Biochemist: The site on Protein FAM136A is mostly helical and mixes acids, lysines and glutamines with greasy patches. How does an antibody satisfy all those polar groups while covering the hydrocarbon between them?

The target sequence is: MTSEQRAEGVKQAMKEFVDEVDRNYLRPLQKEAFLGSAQCCDTAATQEDLQSCCDRCQAPTTAAQNFVNQVLQDFSARLQRCTIRCQDQAQEILPPQPSQQQIAQAQSSLSSCFADCAEEYERQVPKLRQQTLQQLRQSRQSAGY

The starting antibody Fv is: VH: DVQLKQSGPGLVQPSQSLSITCTVSGFDLADYDIHWVRQSPGKGLEWLGVIEWLGFTDYNAAFISRLTISKDNSKSQVFFKMNSLQANDTGIYYCGRLGFGVPKSYWGQGTSVTVSS VL: DIQMTQTTSSLSASLGDRVTISCRASQDIGARVNWYQQKPDGTVKLLIYYTVFLASGVPSRFSGSGSGTDYSLTISNLEQEDIATYFCQQYYSKPYTFGGGTKLEIK

Structural biologist: We can take it mutation by mutation, comparing each variant with the best design so far, the reference. All structures and effects here come from computation, not experiment. H: and L: mark the antibody's heavy and light chains, residues without a prefix are the target's, and numbering runs sequentially along each chain.

Biochemist: Can I order L:T51A without worrying about losing binding?

Structural biologist: Yes, binding is predicted to improve, and this variant becomes the reference. Neither threonine nor alanine at this CDR-L2 position keeps steady contact with the target. Elsewhere, L:R32 gains a hydrogen bond to Q91, L:Y91 gains one to Q87, L:Y49 settles against Q107, and H:D31 no longer sits near the like charge of E8. The effect seems indirect, perhaps because the smaller side chain lets neighbouring loops adjust.

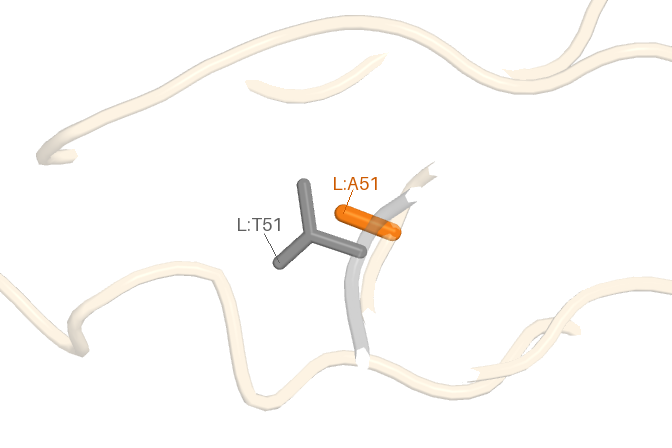
L:T51A is shown with the old side chain in gray and the new in orange; target residues are blue in these close-ups, though none is near enough to appear here. These views use one predicted model apiece and draw its polar contacts as dashes; the text follows the consensus of the predictions, so the two can differ.

Biochemist: Is L:R32K good or bad for binding?

Structural biologist: Very bad, by prediction. In CDR-L1, the arginine lies against Q87, forms a salt bridge with D88 and hydrogen-bonds to Q91. With lysine, no reliable bound arrangement emerges. The charge is unchanged, so I infer that the site needs arginine's reach and its flat guanidinium group, which can serve several partners at once.

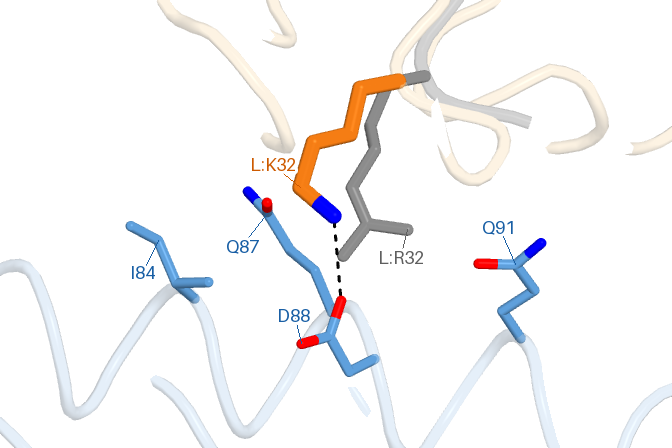
L:R32K is shown with target residues I84, Q87, D88 and Q91.

Biochemist: Does combining H:D28E, H:F56N and L:F53L sacrifice binding strength?

Structural biologist: Yes, predicted strength falls sharply. The CDR-H1 salt bridge from H:D28 to K15 disappears with glutamate. In CDR-H2, H:N56 keeps the phenylalanine's contacts with L72 and Q73 but loses N69. In CDR-L2, L:F53 covers L94, I103, A106, Q107 and L110, whereas leucine reaches only I103. New hydrogen bonds to S76 and Q73 evidently don't compensate, though no single mutation can be blamed.

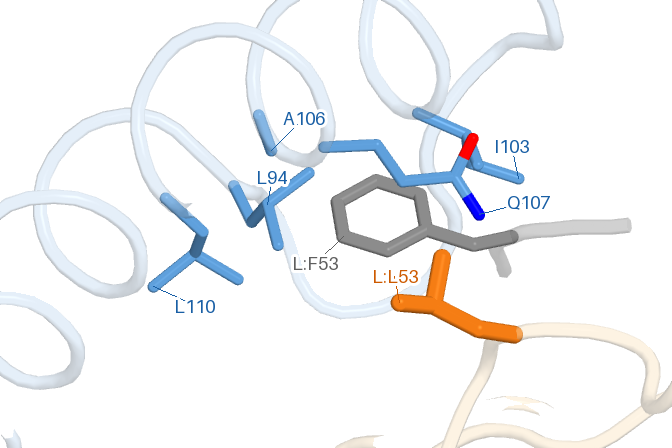
L:F53L is shown with target residues L94, I103, A106, Q107 and L110.

Biochemist: Would L:Y91F count as affinity-maturing?

Structural biologist: No, it erodes predicted affinity severely. This CDR-L3 tyrosine hydrogen-bonds to Q87, while phenylalanine, lacking the hydroxyl, only grazes it. The bond from L:R32 to Q91 and the salt bridge from H:K104 to E4 also go, so the hydroxyl may help position the wider interface.

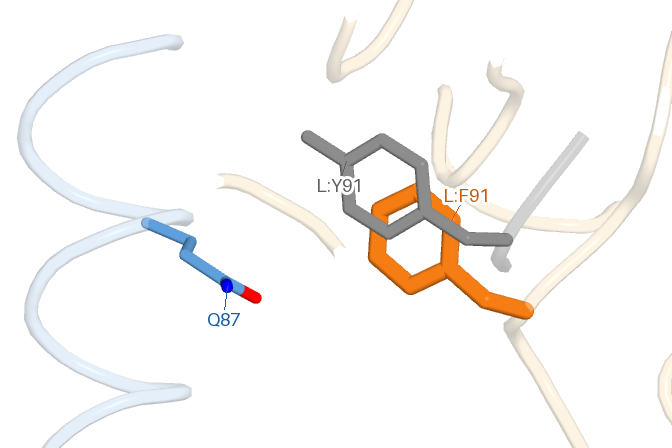
L:Y91F is shown with target residue Q87.

Biochemist: Can I order L:G30L and expect to keep binding?

Structural biologist: No, predicted binding drops. Glycine and leucine alike only brush Q91 from CDR-L1, so the added bulk buys no real contact. Meanwhile L:R32, L:Y50 and L:Y91 lose hydrogen bonds around Q87 and Q91. The loop may need glycine's small size or backbone freedom.

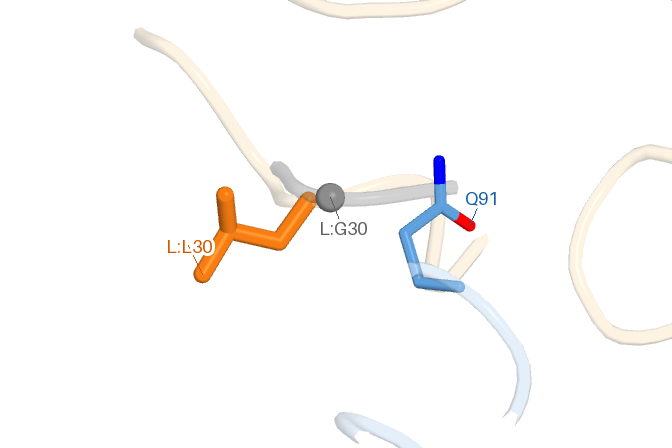
L:G30L is shown with target residue Q91.

Biochemist: Are H:F100N, L:G30S and L:F53N together good or bad?

Structural biologist: Very bad in the prediction, which finds no dependable complex. In the reference, H:F100 of CDR-H3 lightly touches Q87 and F114, L:G30 skims Q91, and L:F53 covers the patch around I103 and L110. A small polar amide is plausibly a poor cover for that greasy surface, but the mutations can't be judged separately.

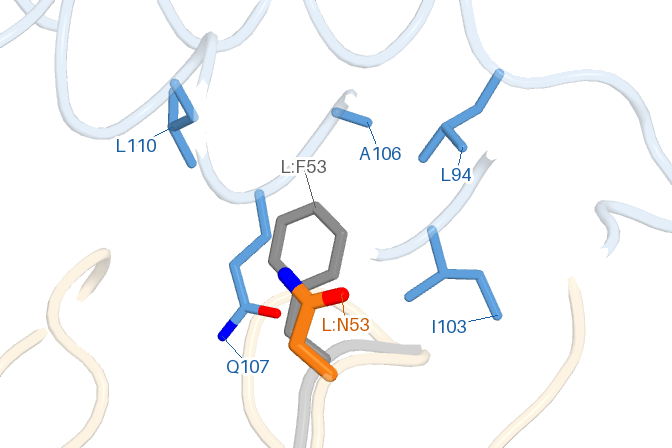
L:F53N, laid onto the reference's pose, is shown with target residues L94, I103, A106, Q107 and L110.

Biochemist: Does the set H:D28T, H:Y32T and H:F56T sacrifice strength?

Structural biologist: Yes, a great deal of predicted strength. In CDR-H1, the threonines lose both the H:D28 salt bridge to K15 and the H:Y32 hydrogen bond to K11. H:T56 still meets N69, L72 and Q73, while H:K104 parts from E4. Losing hold of the lysine-bearing helix is a likely contributor, though nothing here isolates it.

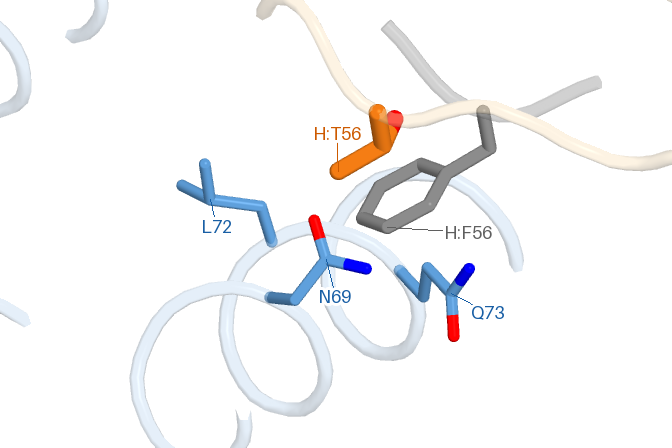
H:F56T is shown with target residues N69, L72 and Q73.

Biochemist: Would H:D28S alone mature affinity?

Structural biologist: No, predicted affinity declines. Serine stays at the fringe of K15 but has no charge to sustain the salt bridge, and L:R32 loses its bond to Q91. Glutamate also missed K15 in its combination, so both aspartate's charge and its length probably matter.

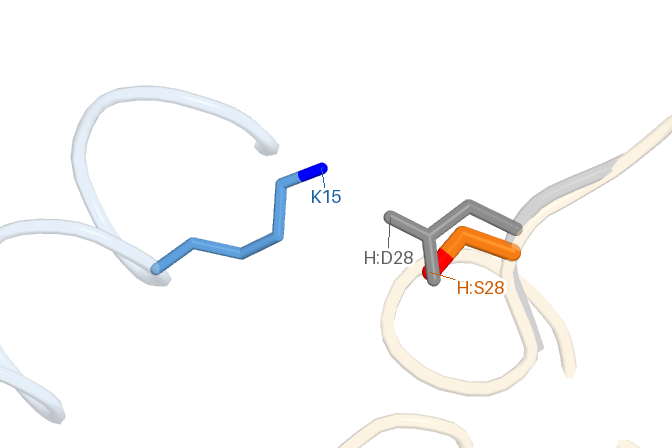
H:D28S is shown with target residue K15.

Biochemist: Is H:L54V safe to order?

Structural biologist: No, binding is expected to drop steeply. The CDR-H2 leucine rests on M14, and with valine the complex can't be placed with confidence. Valine is shorter and branches next to the backbone, which could spoil the fit or the loop's shape, but that contact alone hardly explains so large an effect.

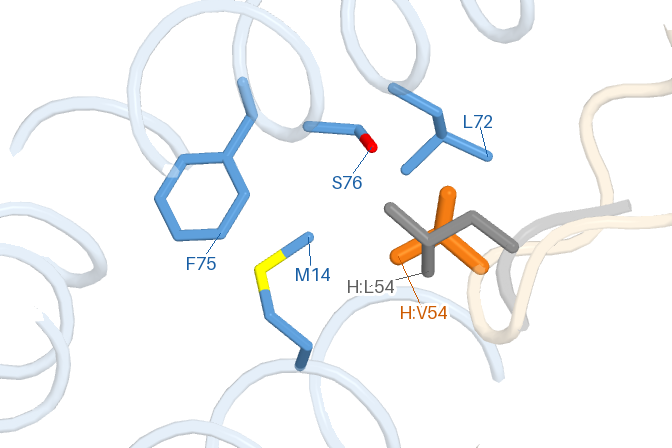
H:L54V is shown with target residues M14, L72, F75 and S76.

Biochemist: And H:D31L, good or bad?

Structural biologist: Good, according to the prediction, and it becomes the reference. The CDR-H1 aspartate contacts K11 and forms a salt bridge with K15. Leucine gives up that bridge but lies along E8, K11 and K15, with a backbone hydrogen bond to K11. H:Y32 now touches and hydrogen-bonds to E8, H:L54 shifts from M14 to L72, and L:Y91 loses its bond to Q87. Lysine and glutamate have hydrocarbon stems, and leucine probably profits from covering them while removing an acid from E8's neighbourhood.

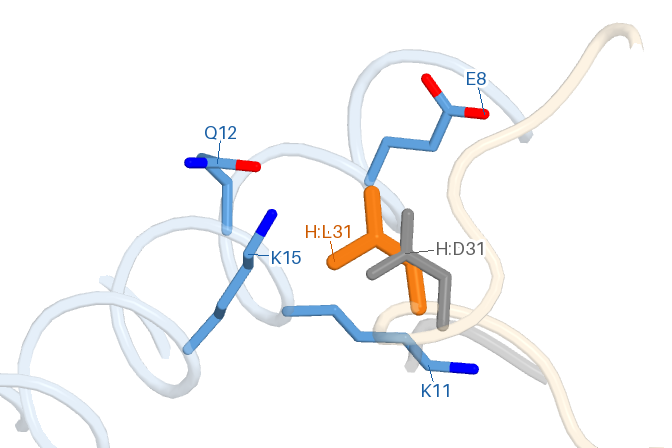
H:D31L is shown with target residues E8, K11, Q12 and K15.

Biochemist: Does L:Y49F sacrifice strength?

Structural biologist: No, predicted strength is about preserved, and the reference stays as it is. This framework tyrosine hydrogen-bonds to Q107, and phenylalanine leans against the same residue instead, while H:V102 loses contact with F114. Unlike at L:Y91, the ring seems sufficient without its hydroxyl.

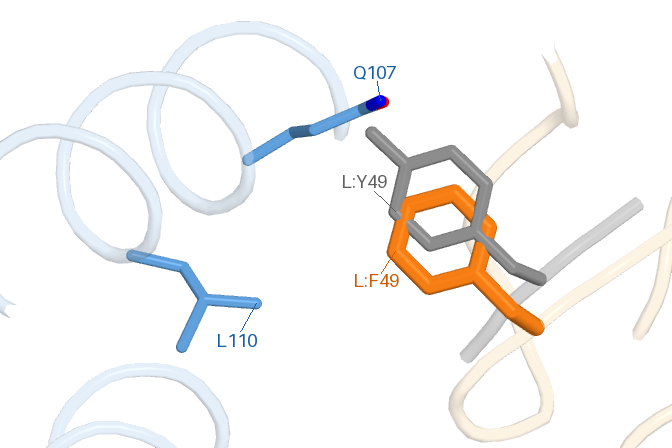
L:Y49F is shown with target residues Q107 and L110.

Biochemist: Would H:E52D, L:A31L and L:K94L together be affinity-maturing?

Structural biologist: Yes, predicted affinity rises, and all three pass into the reference. In CDR-L1, L:A31 has no steady contact, but leucine reaches Q91 and the target's L94. In CDR-H2, H:D52 gives up the glutamate's faint touch on S76, and the CDR-L3 position L:94 stays out of steady contact either way. L:R32 gains packing against Q87 and L:Y91 regains its bond there, while L:Y50 loses packing against Q91. The added nonpolar contact from L:L31 is a tempting explanation, but the credit belongs to the set.

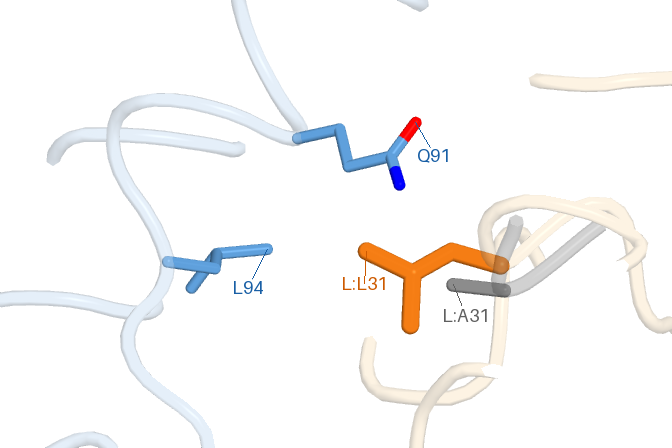
L:A31L is shown with target residues Q91 and L94.

Biochemist: Can I order H:Y32W, H:L54N and L:Y91L without losing binding?

Structural biologist: No, predicted binding falls a long way. H:W32 keeps tyrosine's packing and hydrogen bonding with E8 and also reaches E4. H:N54 trades contact with L72 for a hydrogen bond to S76, and L:L91 lets go of Q87. The CDR-H3 contacts with E4 and F114 vanish too. The result fits the earlier losses at H:L54 and L:Y91, and leaves tryptophan's own effect unknown.

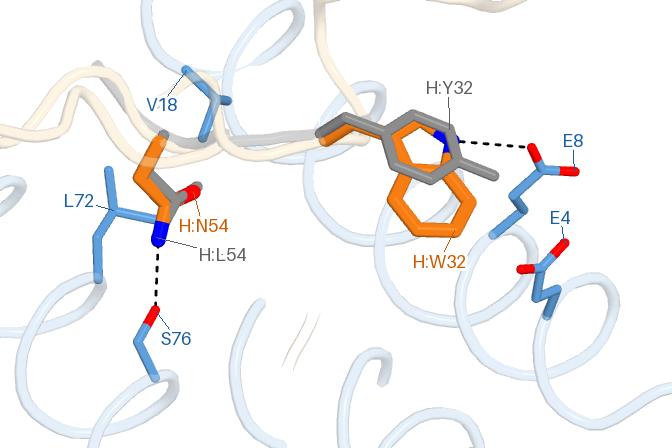
H:Y32W and H:L54N are shown with target residues E4, E8, V18, L72 and S76.

Biochemist: Are H:W53F, H:G101K and L:Y50L good or bad as a set?

Structural biologist: Bad for predicted binding. In CDR-H2, H:W53 spans K11 and M14, while phenylalanine keeps only K11. In CDR-L2, L:Y50 hydrogen-bonds to the backbone of Q87 and Q91 and lies against Q87, A90 and L94; leucine retains just the packing with Q87. In CDR-H3, H:K101 presses against F114, which glycine only skirts, but H:V102 loses F114 and H:K104 loses E4. Shrinking the aromatics plausibly costs coverage, although the lysine may share the blame.

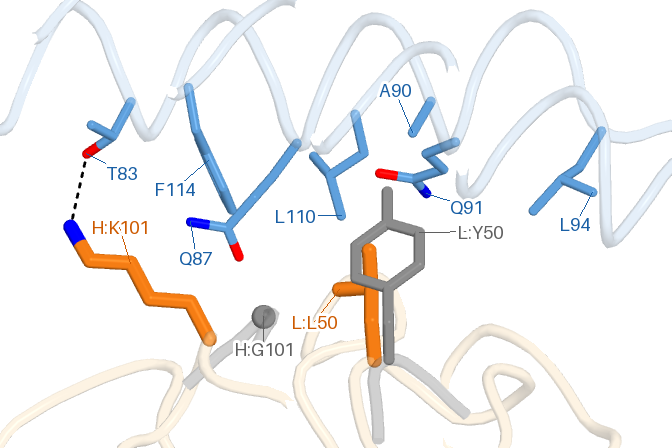
L:Y50L and H:G101K are shown with target residues T83, Q87, A90, Q91, L94, L110 and F114.

Biochemist: Which design comes out best overall?

Structural biologist: The one carrying H:D31L, H:E52D, L:A31L, L:T51A and L:K94L. It is predicted to bind far better than the start, and its interface is modelled with confidence.

Its sequence is: VH: DVQLKQSGPGLVQPSQSLSITCTVSGFDLALYDIHWVRQSPGKGLEWLGVIDWLGFTDYNAAFISRLTISKDNSKSQVFFKMNSLQANDTGIYYCGRLGFGVPKSYWGQGTSVTVSS VL: DIQMTQTTSSLSASLGDRVTISCRASQDIGLRVNWYQQKPDGTVKLLIYYAVFLASGVPSRFSGSGSGTDYSLTISNLEQEDIATYFCQQYYSLPYTFGGGTKLEIK

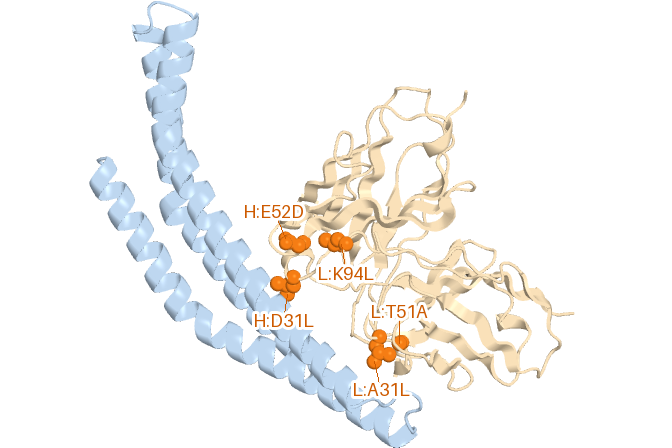
The final complex is shown with the target in pale blue, the binder in pale orange and the side chains that differ from the start as orange spheres.

Biochemist: So what does this target want from a binder?

Structural biologist: Around Q87, D88 and Q91, the predictions favor precise polar partners: arginine at L:32 and tyrosine at L:91, alongside L:Y50. On the first helix, they favor aspartate at H:28 for K15 and leucine at H:31 across the stems of E8 and K11, with H:Y32 bonding to E8 and H:R97 and H:K104 pairing with E4.

Nonpolar side chains cover the rest: H:W53 on M14, H:L54 and H:F56 on L72, H:V102 on F114, L:L31 on L94, and L:F53 over I103, A106 and L110. Apart from H:L54, the evidence for these comes from contacts or combined mutations. Alanine is preferred to threonine at L:51, and either tyrosine or phenylalanine serves at L:49.

The predictions argue against bulk at L:G30, removing the charge at H:D28, and trusting conservative-looking swaps such as L:R32K, L:Y91F and H:L54V, where the exact shape and bonding groups appear to matter.